# Mutating a minibinder against a Rhodoferax DUF1653 protein

The target was a DUF1653 domain-containing protein from Rhodoferax.

Target sequence: MPPIPLNPDQCKPGVQLRHYKGGLYTVVGTCLIEATLELGVLYKPLQGDKQDTVWMRPLADMQEMVSTENGTVPRFVVIAEAE

Starting binder sequence: EEEVEDVEVISIDFRRVRRRGRPYYIAYVIYRDREGELFARAFRVPRGQVTYAAVLREFARRR

All structures and binding effects here were predicted rather than measured, and may be mistaken.

## 1. A40L/R41K

Binder Ala40 paired backbones with target Leu32 and Glu34 and touched Ile33, while binder Arg41 formed a salt bridge with Glu34. The variant scored far below the starting design, which remained the template (the best design so far). No reliable complex emerged, perhaps because leucine crowded the paired strands, though either mutation could have been responsible.

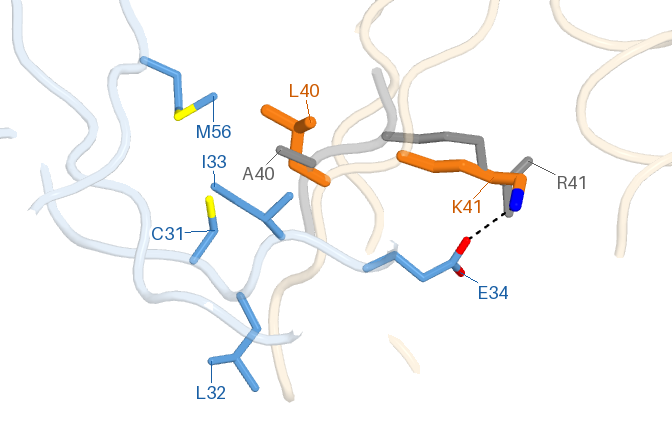
A40L/R41K near target Leu32, Ile33 and Glu34, with old side chains gray, new ones orange and target residues blue. Throughout, dashed lines are the polar contacts of just the one model drawn; only those that persist from model to model count as bonds in the text.

## 2. F39S

Binder Phe39 rested against target Leu32. With serine, predicted binding was far weaker and the binder's placement became uncertain. A small polar side chain probably could not replace that hydrophobic contact.

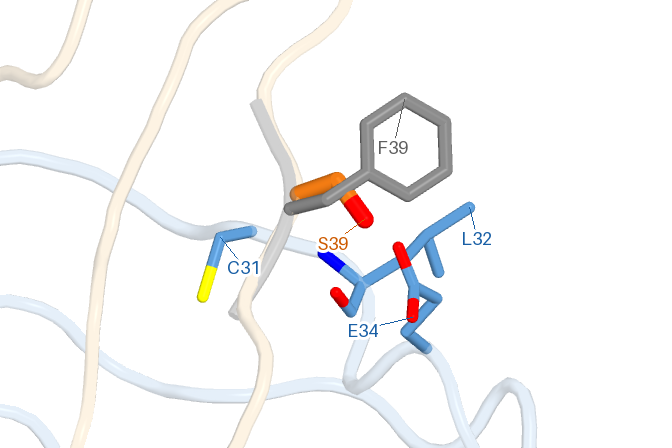
F39S overlaid on the template's pose, near target Leu32 and Glu34.

## 3. E37Q

Glu37, in the binder's fourth strand, had no steady target contact. This variant scored above the template and replaced it. Gln37 lay against target Leu32, although binder Tyr31 and Ala40 each lost some packing. A neutral amide may suit that hydrophobic neighbor better than a charge.

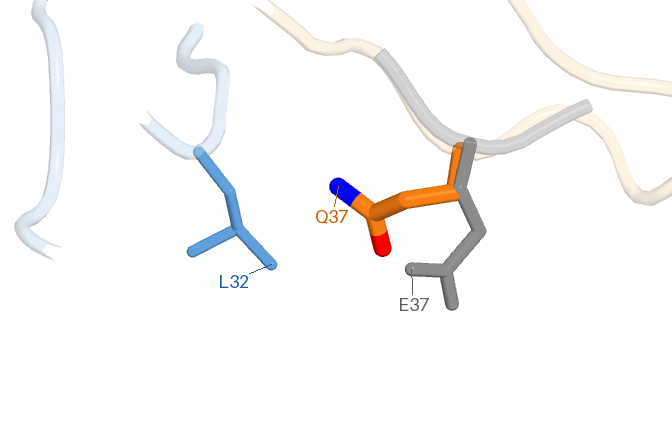
E37Q beside target Leu32.

## 4. D13P/L38I

Binder Asp13 touched target Trp55 and hydrogen-bonded to Met56's backbone; binder Leu38 touched target Cys31 and paired with Leu32. Predicted binding was essentially unchanged, so the template stayed. Proline kept the Trp55 contact without the hydrogen bond, while isoleucine also reached target Leu42. Gains and losses may have cancelled.

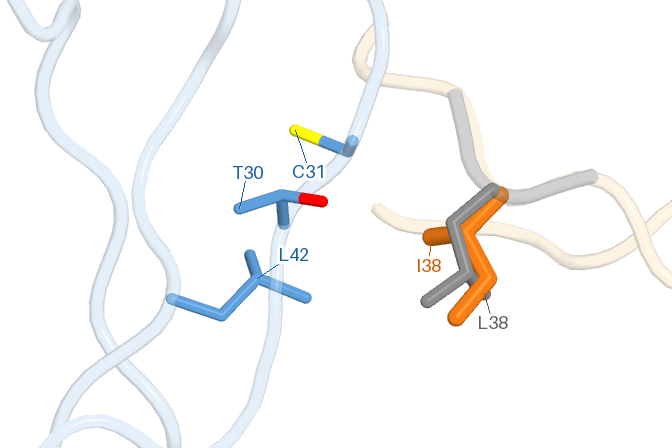
L38I near target Cys31 and Leu42.

## 5. R15E/Q37S/L38I

Binder Arg15 hydrogen-bonded to target Met56's backbone and lay against the similarly charged Arg57. Binder Gln37 and Leu38 touched target Leu32 and Cys31, respectively. The combination scored below the template. Ile38 again reached target Leu42, but neither Glu15 nor Ser37 held a contact. Those losses probably mattered, and reversing the charge produced no salt bridge.

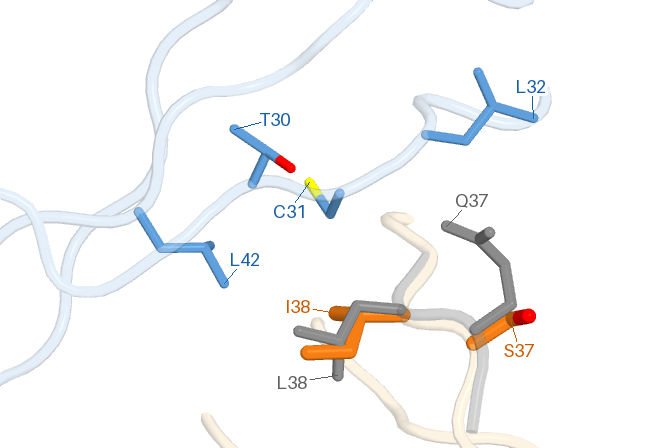
L38I and Q37S near target Cys31, Leu32 and Leu42.

## 6. Y28I/A40Y

Binder Tyr28 and Ala40 both touched target Met56 in this template. Predicted binding became much weaker, with no dependable bound arrangement. Bulk at position 40 was again a suspect, but so was removing Tyr28's ring.

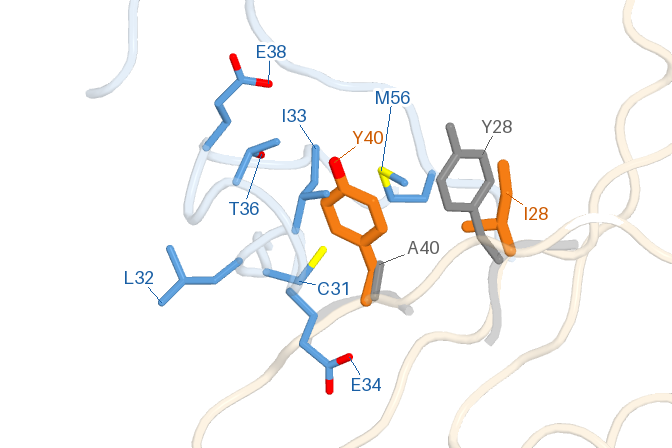
Y28I/A40Y overlaid on the template's pose, near target Ile33 and Met56.

## 7. D6G/E8T/D13N

Binder Asp6 and Glu8 lacked steady target contacts, whereas Asp13 met target Trp55 and Met56. Predicted binding was stronger, and all three mutations entered the template. Asn13 hydrogen-bonded to the backbones of both target Val54 and Met56, and binder Tyr31 and Phe39 gained packing against target Glu34. An amide can both donate and accept hydrogen bonds, which plausibly helped. Gly6 and Thr8 stayed off the interface, but their effects were not separated from Asn13's.

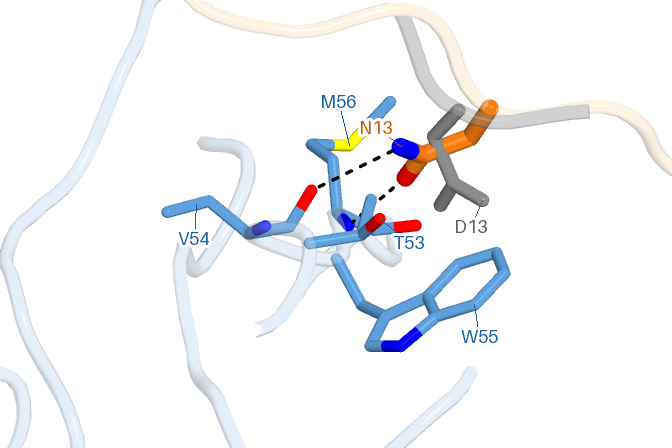
D13N beside target Val54, Trp55 and Met56.

## 8. I12L/F39I

Binder Ile12 had no regular target partner, while Phe39 covered target Leu32 and Glu34. The pair scored below the template. Leu12 grazed target Thr53 and Ile39 kept both contacts, but binder Tyr31 lost its hold on Glu34 and Arg41 its packing there. The mutations may have disturbed their neighbors.

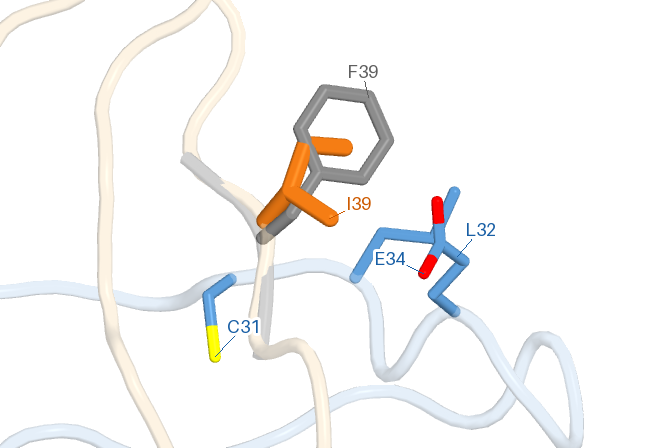
F39I near target Leu32 and Glu34.

## 9. N13Q

Binder Asn13 bridged the backbones of target Val54 and Met56. Lengthening it to glutamine weakened predicted binding. Gln13 touched target Trp55 and Met56 but hydrogen-bonded only to Met56, suggesting that the extra methylene misplaced the amide.

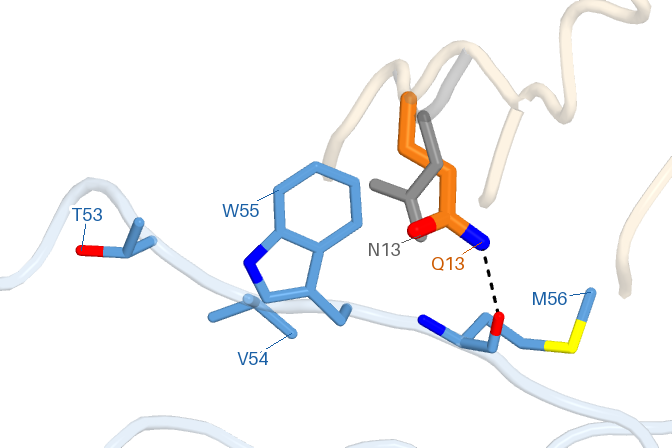
N13Q beside target Val54, Trp55 and Met56.

## 10. R15Y/Y31E/L38A

Binder Arg15 sat near target Arg57, Tyr31 hydrogen-bonded to target Glu34, and Leu38 touched target Cys31. This variant scored far below the template. Ala38 preserved its position's contacts, but Tyr15 and Glu31 held none. Placing a negative charge near Glu34 was a likely cost, though it was not tested alone.

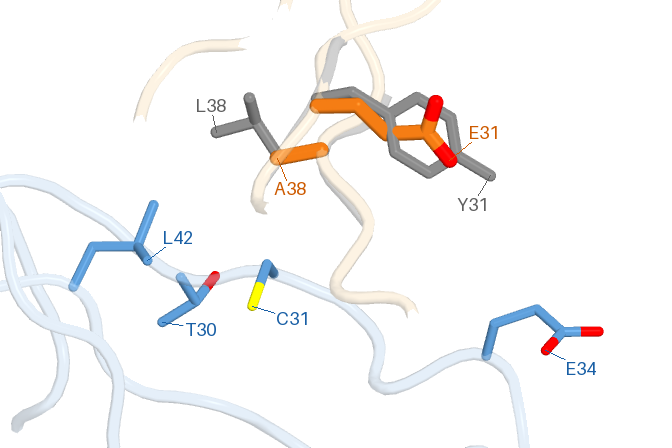
Y31E and L38A near target Cys31 and Glu34.

## 11. N13W

Besides its backbone hydrogen bonds, binder Asn13 leaned on target Trp55. Tryptophan gave weaker predicted binding. It lay against target Trp55 and Met56 without either hydrogen bond, so added surface apparently could not replace a well-placed amide.

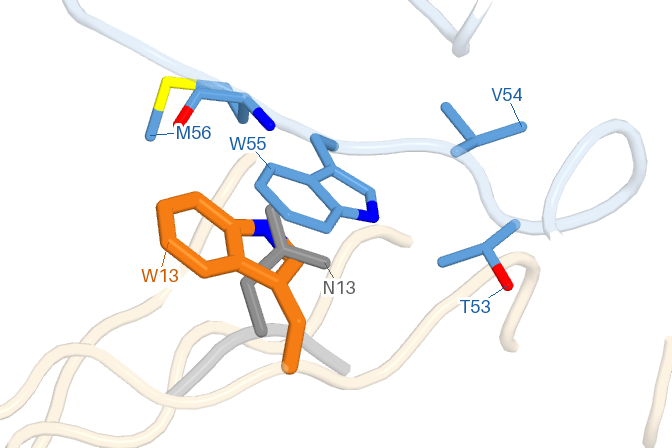
N13W beside target Val54, Trp55 and Met56.

## 12. R15K/Q37N/F39L

Binder Arg15 neighbored target Arg57, Gln37 only brushed target Leu32, and Phe39 contacted target Leu32 and Glu34. The variant scored about level with the template and was not kept. Lys15 and Asn37 made no lasting contacts, while Leu39 retained both partners. Position 39 therefore seemed to need hydrophobic bulk more than an aromatic ring.

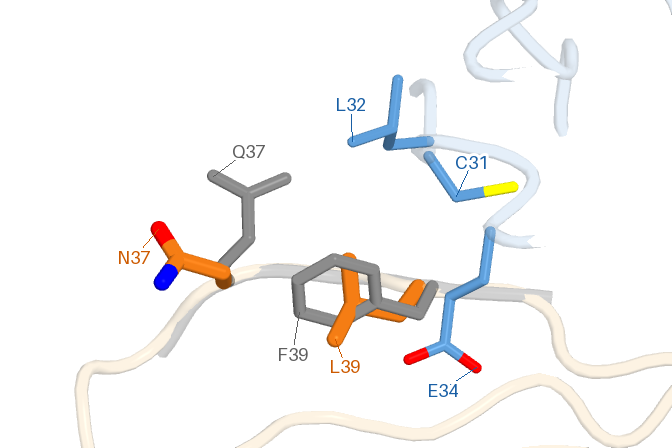
Q37N and F39L near target Leu32 and Glu34.

## 13. S11A

Binder Ser11 touched target Val54 and hydrogen-bonded to its backbone. Predicted binding hardly moved, and the template kept serine. Alanine only grazed Val54, implying that this hydrogen bond contributed little.

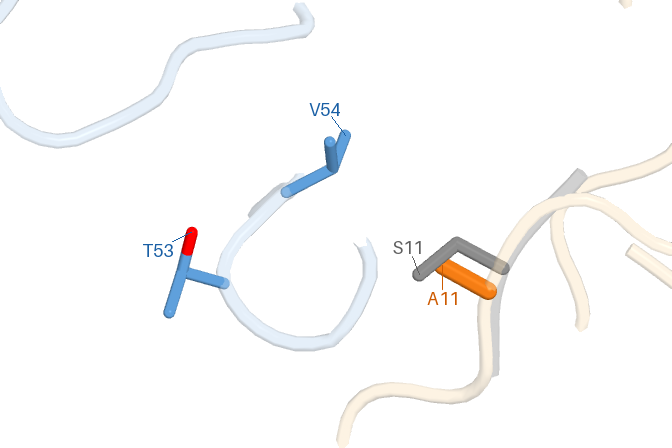
S11A near target Thr53 and Val54.

## 14. Y28I/I30L/F39Q

Binder Tyr28 and Ile30 shared target Met56, with Ile30 also reaching target Leu42; Phe39 covered target Leu32 and Glu34. Together the mutations scored far below the template. The binder could not be placed reliably, possibly because several hydrophobic contacts were altered at once.

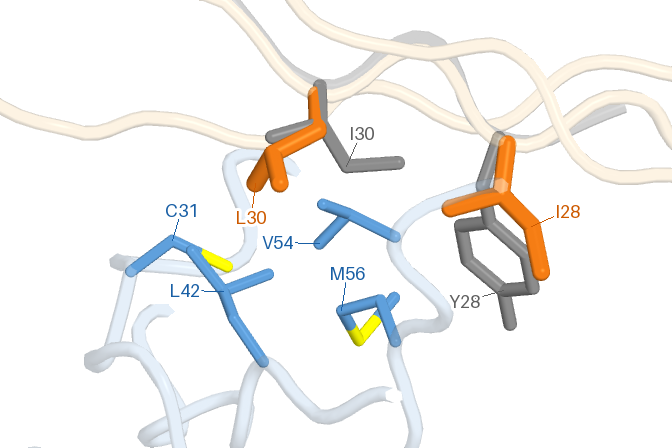
Y28I and I30L overlaid on the template's pose, near target Leu42 and Met56.

## 15. L38V/R41H

Binder Leu38 lay against target Cys31, and Arg41 formed its salt bridge with target Glu34. The variant scored above the template and became the new one. Val38 retained the packing and backbone pairing, while His41 touched and hydrogen-bonded to Glu34. Shorter side chains may have lost less freedom on binding, but the contacts did not clearly explain the gain or single out either mutation.

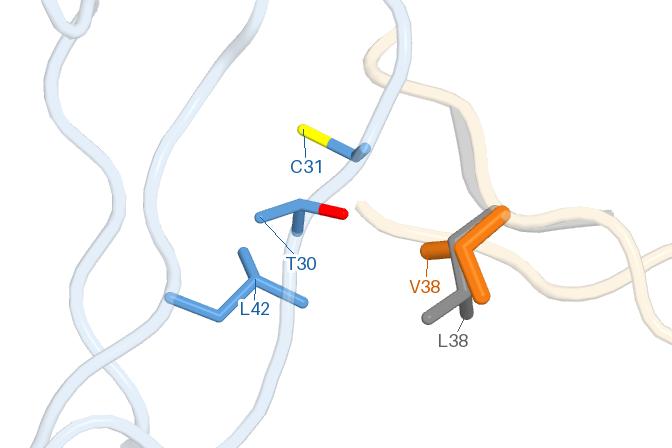
L38V near target Thr30, Cys31 and Leu42.

## 16. N13K/I30Q/A40V

Binder Asn13 bonded to the target's backbone, Ile30 touched target Leu42 and Met56, and Ala40 sat against target Ile33. Predicted binding was far weaker, and no trustworthy complex formed. Losing the asparagine, making position 30 polar or crowding position 40 could each have contributed.

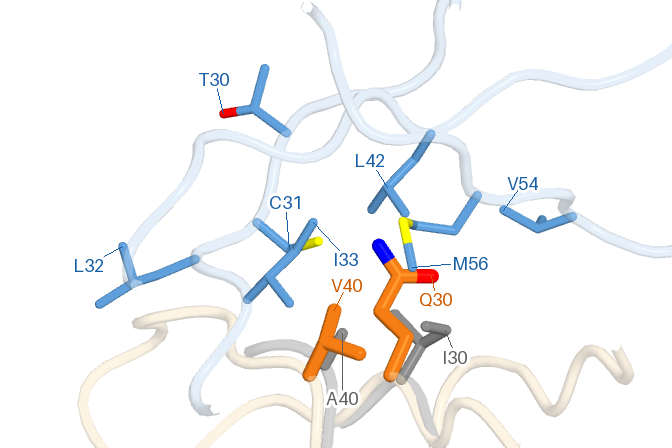
I30Q and A40V overlaid on the template's pose, near target Ile33, Leu42 and Met56.

## 17. A53R

Ala53, in the binder's helix, had no steady target contact. The variant scored about the same as the template, which was retained. Arginine found no partner either, probably because this position lay away from the interface.

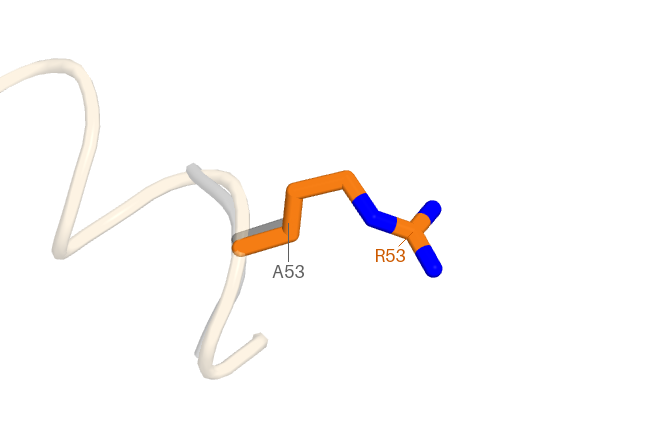
A53R, with no target residue close enough to draw.

## 18. I30V/Y31N

Binder Ile30 contacted target Leu42 and Met56, while Tyr31 touched and hydrogen-bonded to target Glu34. Much weaker predicted binding followed. Val30 kept both partners, but Asn31 lost Glu34. That pointed to the missing tyrosine, although valine's smaller size may also have mattered.

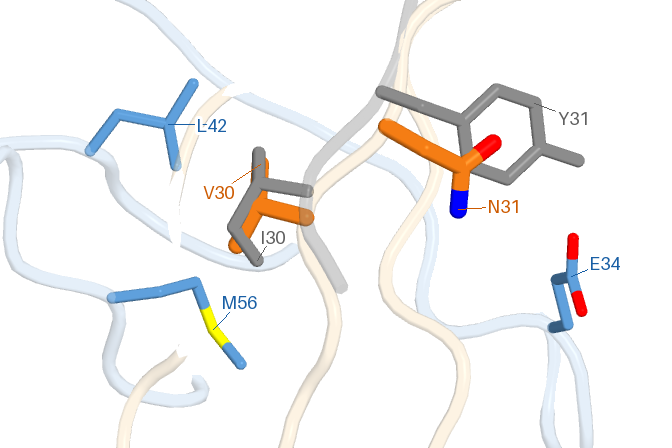
I30V/Y31N near target Glu34, Leu42 and Met56.

## What the target wants from a binder

The best design was variant 15, which carried D6G/E8T/D13N/E37Q/L38V/R41H and scored far above the start, with a confidently predicted interface.

Final binder sequence: EEEVEGVTVISINFRRVRRRGRPYYIAYVIYRDREGQVFAHAFRVPRGQVTYAAVLREFARRR

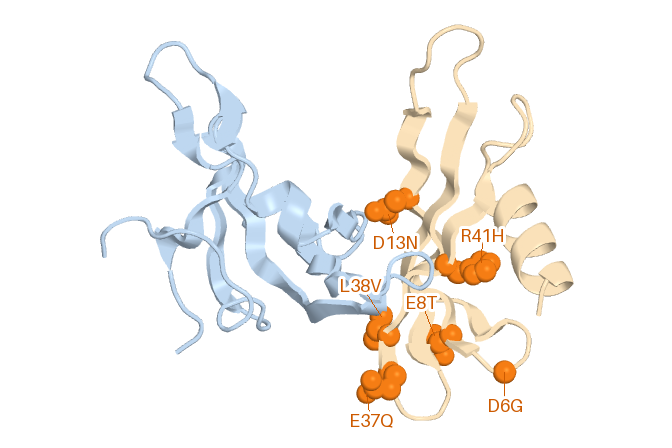
The final complex, with the target pale blue, the binder pale orange and mutated side chains as orange spheres.

The predictions favored a binder strand pairing with target Leu32 and Glu34 through the backbone at positions 38 and 40. Along it, they favored an aliphatic residue such as valine at 38, phenylalanine or leucine at 39, alanine at 40, and glutamine over glutamate at 37. Binder Tyr31 and His41, the latter tested only alongside Val38, engaged target Glu34. Binder Tyr28 and Ile30 covered the target's hydrophobic Met56 and Leu42 patch, and asparagine at 13 best matched the backbone of target Val54 and Met56.

The predictions disfavored serine at binder position 39 and glutamine or tryptophan at 13. Combined mutations also argued, less directly, against enlarging Ala40, making Ile30 polar, or replacing Tyr28 or Tyr31.